The target is a protein from an unclassified Bradyrhizobium that contains a colicin D immunity protein domain. Its site is a mostly helical surface near the start of the chain, and the binder is a 118-residue nanobody.

Target sequence: MNPIDEIRGLLTKILREPSSRKETVKEFERYYGGIGTIARRSIGGDVLDILDDLVYDLAFYVPDPATRAQDPSYYGDERLVKEVDVALRLLSQAGIVVPLGQR

Starting binder: QVQLVESGGGLVQAGGSLRLSCAASGSSISIYGIGWYRQAPGKQRDFLAVITTRGSTLYADSVKGRFTISRDNAKNTAYLQMNSLKVEDTAVYYCAADRGGGDPIIYWGQGTQVTVSS

All structures and binding outcomes here are computed, not measured. Numbering runs sequentially along each chain, without an antibody scheme.

At the start, the binder's framework residues Tyr37 and Phe47 rest against target Ile38. Its binding loops, the CDRs, do the rest: CDR2 meets target Pro3, Glu6, Tyr31, Ile38, Ala39 and Ser42, while CDR3 covers Gly36 through Ile38. Each mutant is made from, and compared with, the best design so far, called the parent. Substitutions are always in the binder.

## Mutant 1: CDR1 and CDR3

Gly33 to Arg with Ile106 to Leu is predicted to weaken binding greatly. In the parent, Gly33 grazes target Ile38, and Ile106 lies against target Thr37 and Ile38. The mutant cannot be placed reliably on the target. Arginine may be too bulky here, though either change could be responsible. The parent stays.

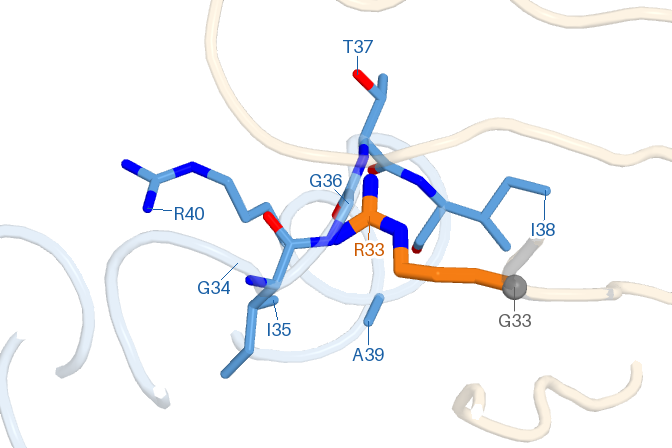
Gly33 to Arg overlaid on the parent's pose near target Ile35 and Ile38, with the old residue gray, the new orange and the target's residues blue. Here and below, any dashes link polar atoms that lie close in one sampled model; the text counts only contacts that most of the models share.

## Mutant 2: Across the loops

For Gly33 to Asn, Leu58 to Val and Asp98 to Tyr, we'd expect far weaker binding. Leu58 touches target Pro3 and Ser42, while Asp98 hydrogen-bonds to the backbone of target Thr37 and Ile38. Tyrosine probably cannot imitate that compact carboxylate, but there is no dependable complex to inspect. All are dropped.

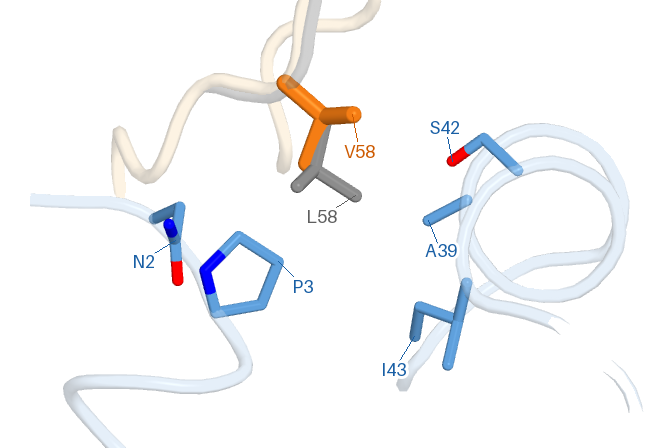
Leu58 to Val on the parent's pose, near target Pro3 and Ser42.

## Mutant 3: Positions 33 and 58

Introducing Gly33 to Ser and Leu58 to Phe improves predicted binding. Where glycine only brushes target Ile38, serine hydrogen-bonds to the backbone of target Ile35. Phe58 keeps leucine's contact with target Ser42 but loses Pro3.

Elsewhere, binder Thr52 settles against target Pro3 and Tyr31, hydrogen-bonding to the latter, while the framework's contacts with target Ile38 and Ser42 lapse. The new hydrogen bonds plausibly help, though neither substitution is tested alone. This becomes the parent.

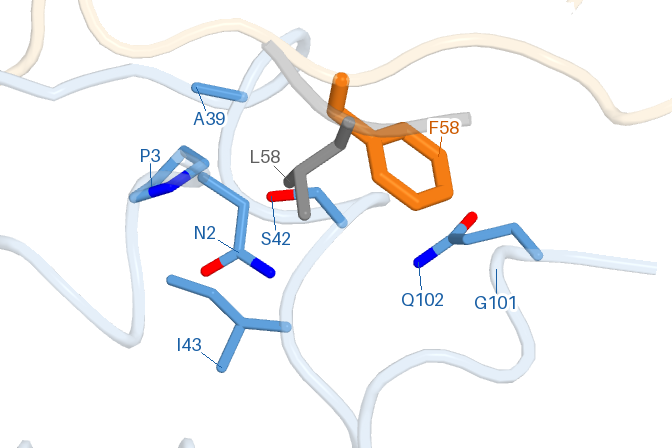
Leu58 to Phe beside target Pro3 and Ser42.

## Mutant 4: Within CDR1

With Ser33 to Thr and Gly35 to Tyr installed, the binder is expected to be far inferior. Ser33 bonds to the target's Ile35 backbone, and binder Gly35 just reaches target Ile38. An added methyl or aromatic ring could crowd this spot, although the mutant's placement is uncertain. Neither is kept.

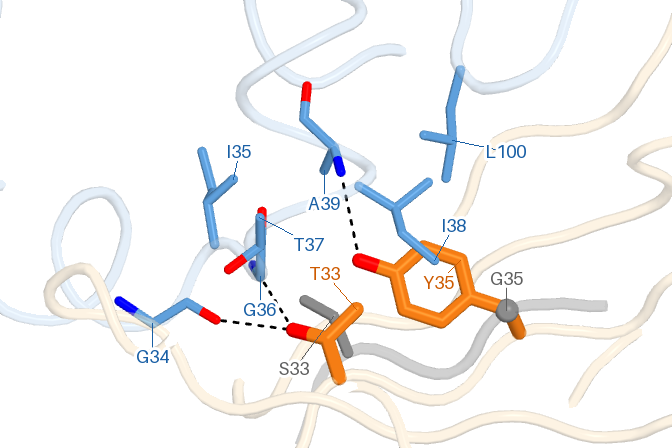
Ser33 to Thr and Gly35 to Tyr near target Ile35 and Ile38.

## Mutant 5: Positions 57 and 59

Thr57 to Asn with Tyr59 to Phe leaves predicted binding about as it is. Position 57 bonds to target Met1 backbone to backbone, which either residue can do, and position 59 has no lasting target contact before or after. Binder Tyr37 regains target Ile38 without evident benefit, so the parent stays.

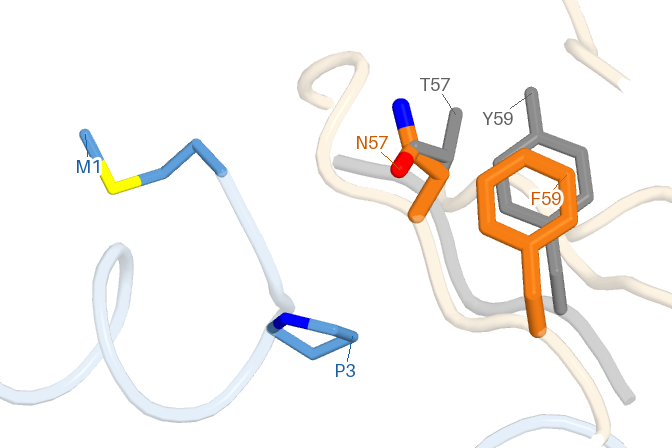
Thr57 to Asn and Tyr59 to Phe with target Met1 and Pro3.

## Mutant 6: Positions 54 and 101

For Arg54 to Lys and Gly101 to Asn, we'd expect much weaker binding. Arg54 lies along target Glu6, Leu10 and Tyr31, forming salt bridges with Glu6 and Glu27. Binder Gly101 shares a backbone hydrogen bond with target Gly33. No convincing complex emerges. Lysine keeps the charge but may miss arginine's broad, flat tip, or the loop may need glycine's flexibility. Both are discarded.

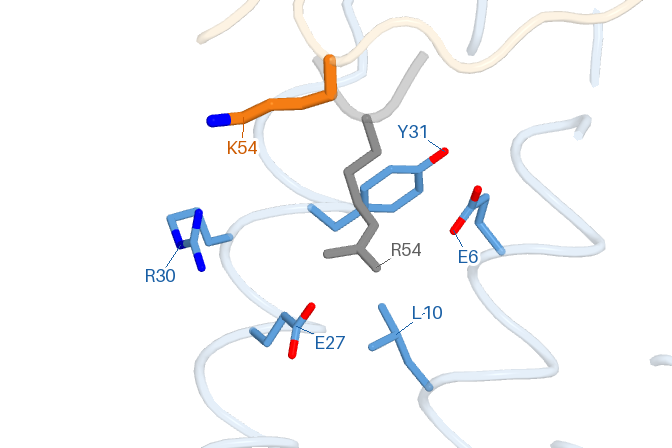
Arg54 to Lys among target Glu6, Leu10, Glu27 and Tyr31.

## Mutant 7: The CDR2 threonines 52 and 57

Introducing Thr52 to Ser and Thr57 to Trp severely impairs modelled binding. Thr52 nestles against target Pro3, Tyr31 and Ile35, and Thr57 bonds to the target's Met1 backbone. Serine removes a possibly useful methyl, while tryptophan adds considerable bulk. Without a trustworthy structure, the cause remains open. The parent stands.

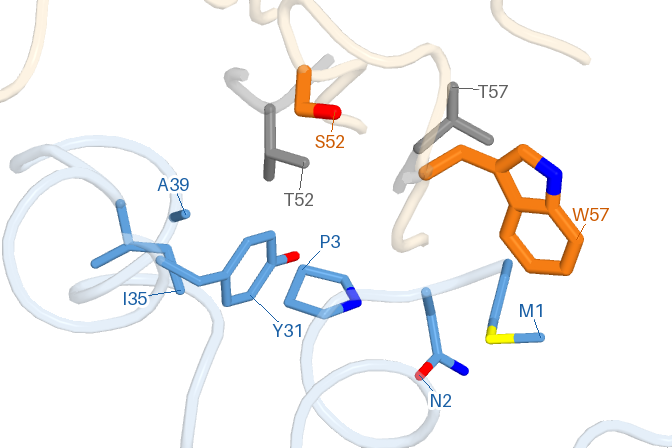
Thr52 to Ser and Thr57 to Trp near target Met1, Pro3 and Tyr31.

## Mutant 8: Positions 35 and 56

With Gly35 to Arg and Ser56 to Asn, the binder is predicted to be much poorer. Gly35 skims target Ile38, and Ser56 sits against target Asn2 and Pro3. The new contacts cannot be assigned, but as in mutant 4, position 35 may lack room for a large side chain. Neither carries forward.

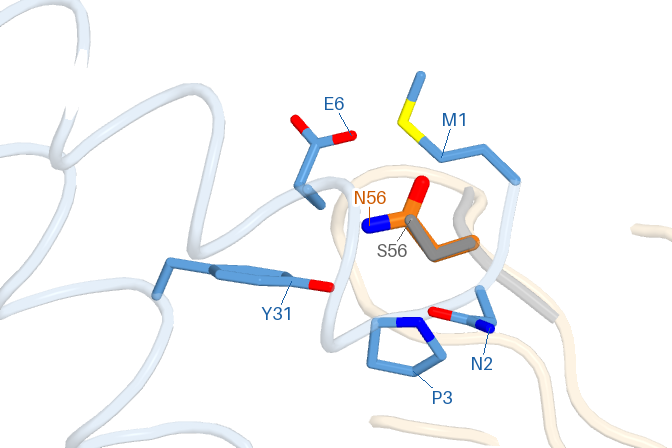
Ser56 to Asn on the parent's pose, near target Asn2, Pro3 and Glu6.

## Mutant 9: Within CDR3

Asp98 to Val with Gly100 to His sharply weakens computed binding. Asp98 holds the backbone of target Thr37 and Ile38, and Gly100 makes a backbone hydrogen bond with target Gly34. Valine's side chain cannot hydrogen-bond, and histidine might distort the loop. The mutant finds no clear binding position and is dropped.

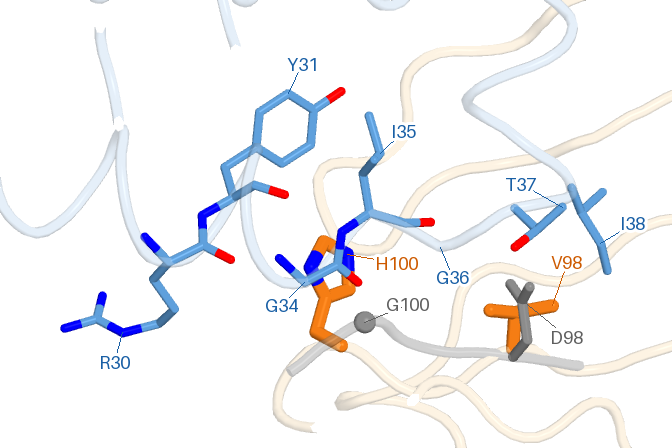
Asp98 to Val and Gly100 to His on the parent's pose, along target Gly34 through Ile38.

## Mutant 10: Positions 58 and 100

For Phe58 to Asn and Gly100 to Ser, we'd expect weaker binding than the parent's. Asn58 still touches target Ser42 and adds hydrogen bonds to it, while Ser100 still bonds to the target's Gly34 backbone. Binder Phe47 also regains target Ser42. However, binder Thr52 loses target Pro3 and Tyr31, which may outweigh the gains. The parent stays.

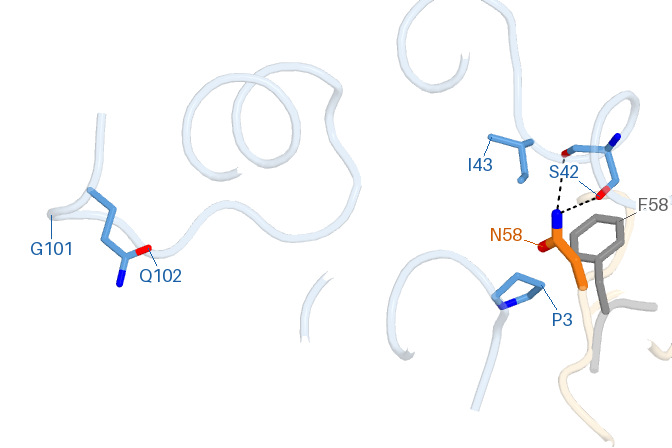
Phe58 to Asn beside target Pro3, Ser42 and Ile43.

## Mutant 11: An amide and acids

Introducing Thr57 to Asn, Pro104 to Asp and Ile106 to Glu improves predicted binding. Asn57 keeps the backbone bond to target Met1, position 104 still has no persistent contact, and Glu106 gives up isoleucine's contact with target Ile38.

Elsewhere, binder Tyr37 gains target Ile38 and Phe58 gains target Asn2 and Pro3, while binder Gly101 loses its bond to target Gly33. The substituted residues' own contacts don't explain the improvement, which may be indirect. This is the new parent.

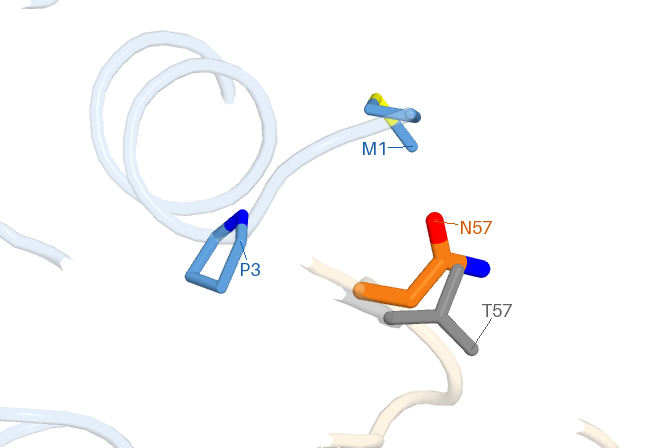
Thr57 to Asn next to target Met1 and Pro3.

## Mutant 12: Positions 54 and 98

With Arg54 to Tyr and Asp98 to Ser installed, the binder is expected to be far worse. Tyrosine cannot make arginine's salt bridges to target Glu6 and Glu27, and serine may not reach the Thr37 and Ile38 backbone that aspartate holds on the target. The complex is unresolved, and both are dropped.

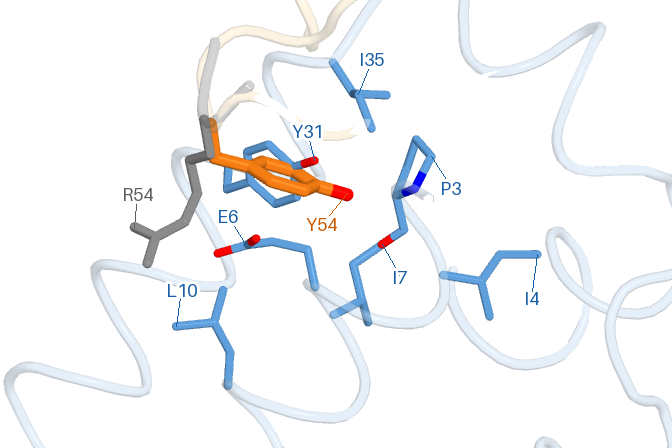
Arg54 to Tyr on the parent's pose, near target Glu6, Leu10 and Tyr31.

## Mutant 13: CDR1 and CDR2

Ser33 to Asn, Asn57 to Thr and Phe58 to Asn together greatly weaken predicted binding. Positions 33 and 57 keep their bonds to target Ile35 and Met1. Phe58, however, spans target Asn2, Pro3, Ile4, Ser42 and Ile43, whereas Asn58 engages only Ser42. Binder Thr52 loses target Pro3 and Tyr31, just as in mutant 10, suggesting that Asn58 unsettles CDR2. The parent stands.

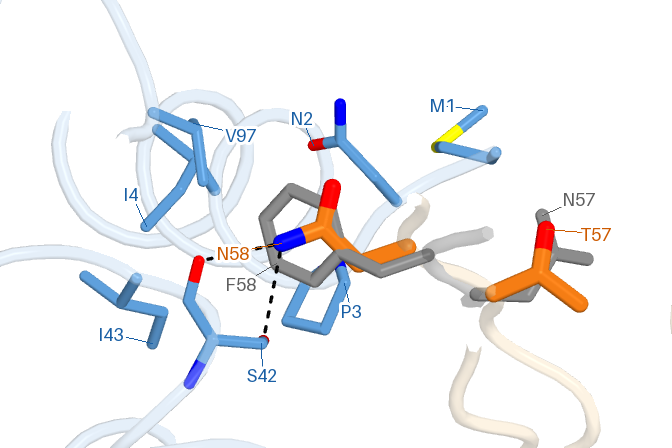
Asn57 to Thr and Phe58 to Asn near target Met1, Pro3 and Ser42.

## Mutant 14: Positions 50, 54 and 100

For Val50 to Leu, Arg54 to Tyr and Gly100 to Ile, we'd expect far weaker binding. Val50 fits against target Ile38 and Ala39, and Gly100 now just brushes target Gly36. Larger residues could crowd either place, and Arg54's salt bridges are again removed. No reliable structure separates these explanations, and none of the changes is kept.

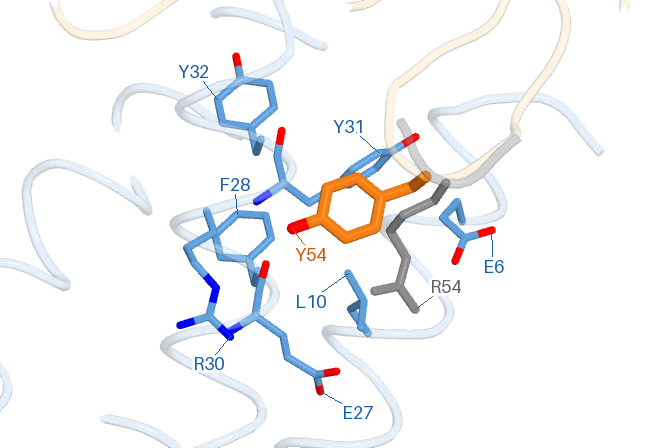
Arg54 to Tyr on the parent's pose, among target Glu6, Glu27 and Tyr31.

## Mutant 15: Positions 59 and 96

Introducing Tyr59 to Asn and Ala96 to Phe badly impairs computed binding. Tyr59 has no stable target contact and Ala96 only grazes target Ile38, so lost contacts explain little. The mutant's arrangement is uncertain, but phenylalanine may take up space that Ile38 needs. The parent stays.

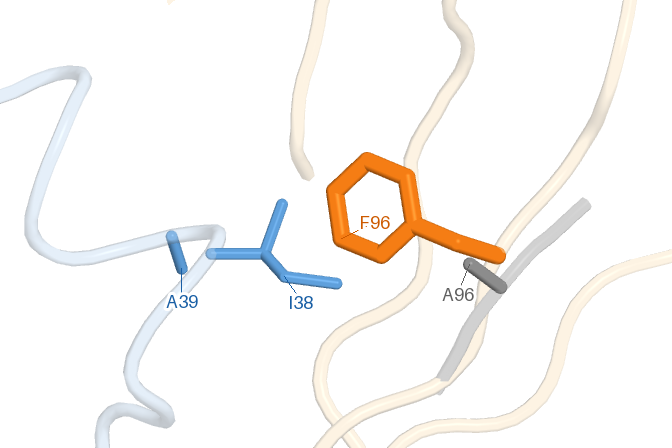
Ala96 to Phe beside target Ile38 and Ala39.

## Mutant 16: Further along CDR3

With Gly102 to Asn and Ile105 to Val, the binder is predicted to be roughly equivalent. Neither original residue consistently touches the target. Asn102 now bonds through its backbone to target Thr37, and Val105 meets target Ile38. These additions bring no clear advantage and are not carried forward.

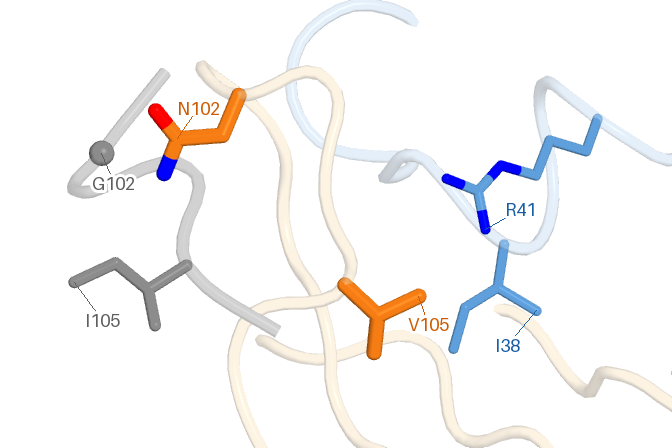
Gly102 to Asn and Ile105 to Val near target Ile38 and Arg41, with the parent overlaid on the mutant's pose.

## Mutant 17: Neighbors in CDR2

Phe58 to Val with Tyr59 to Thr strengthens predicted binding. Of phenylalanine's broad footprint on the target, valine keeps only Pro3 and Ser42, and position 59 still makes no sustained contact. Binder Glu106 replaces Tyr37 against target Ile38, while Arg54 loses its salt bridge to target Glu27.

These contacts don't account for the gain. Valine and threonine both suit beta strands, so they might steady the binder itself. This becomes the parent.

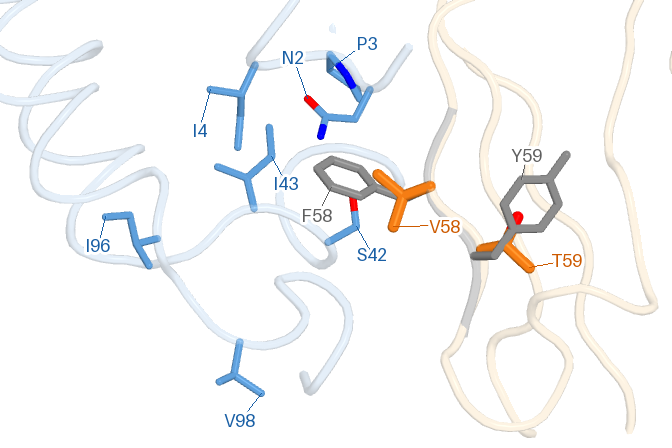
Phe58 to Val and Tyr59 to Thr near target Pro3, Ser42 and Ile43.

## Mutant 18: Positions 52, 54 and 96

For Thr52 to Pro, Arg54 to Gly and Ala96 to Phe, we'd expect much weaker binding. Proline lacks Thr52's hydroxyl for bonding to target Tyr31, glycine cannot form Arg54's salt bridge to target Glu6, and phenylalanine again adds bulk near target Ile38. Any could contribute. No credible complex results, and the parent stays.

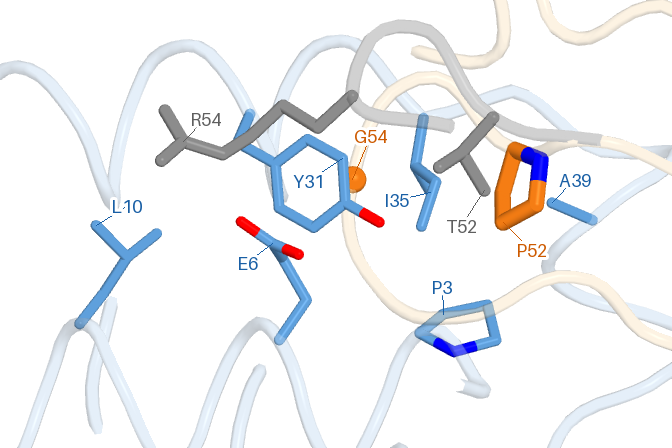
Thr52 to Pro and Arg54 to Gly on the parent's pose, near target Glu6 and Tyr31.

## Mutant 19: Positions 53 and 98

Introducing Thr53 to Tyr and Asp98 to Leu strongly impairs modelled binding. Thr53 makes only glancing contact with target Tyr31, whereas Asp98 bonds to the target's Thr37 and Ile38 backbone. Losing those bonds is a plausible cause, though the mutant cannot be positioned with confidence. Neither is kept.

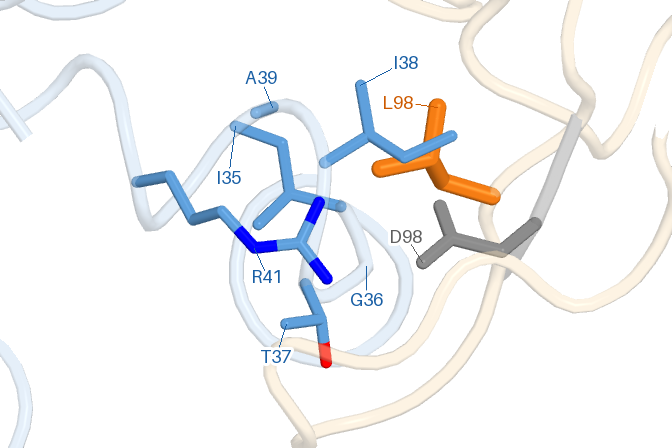
Asp98 to Leu on the parent's pose, beside target Gly36, Thr37 and Ile38.

## What this target wants

The best design is mutant 17, predicted to bind far better than the start, with a confidently modelled interface. It carries Gly33 to Ser, Thr57 to Asn, Leu58 to Val, Tyr59 to Thr, Pro104 to Asp and Ile106 to Glu.

Final binder: QVQLVESGGGLVQAGGSLRLSCAASGSSISIYSIGWYRQAPGKQRDFLAVITTRGSNVTADSVKGRFTISRDNAKNTAYLQMNSLKVEDTAVYYCAADRGGGDDIEYWGQGTQVTVSS

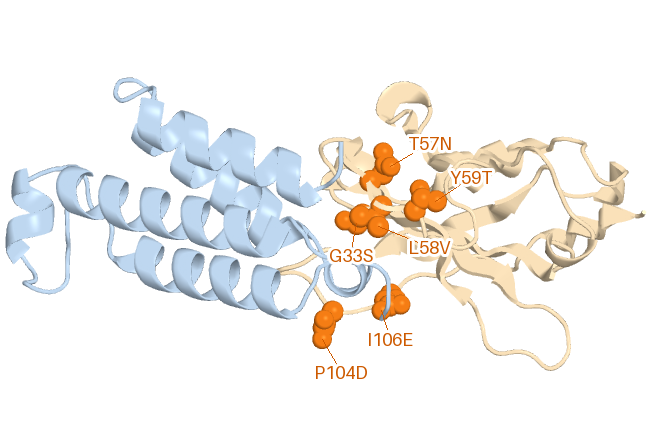
The final complex, with the target pale blue, the binder pale orange and side chains that differ from the start as orange spheres.

Because substitutions always come in groups, preferences at single positions are inferences. The predictions favor compact hydrogen-bonding partners for the target's backbone: binder Ser33 for Ile35, Asp98 for Thr37 and Ile38, and Gly100's own backbone for Gly34. Binder Val50 supplies a nonpolar surface for target Ile38 and Ala39, while Tyr37 and Glu106 offer target Arg41 a hydrogen bond and a salt bridge.

In CDR2, they favor Thr52 against target Pro3, Tyr31 and Ile35, the long, positive Arg54 paired with target Glu6, and the small, polar Ser56 bonding to target Asn2 and Glu6. Position 57 holds target Met1 through its backbone with either threonine or asparagine. Position 58 fares best with a hydrophobic side chain against target Pro3 and Ser42.

The predictions disfavor replacing binder Arg54 or Asp98, putting asparagine at 58 despite its extra hydrogen bonds, and adding bulky side chains at 33, 35 or 96, where small residues appear to leave room for target Ile38.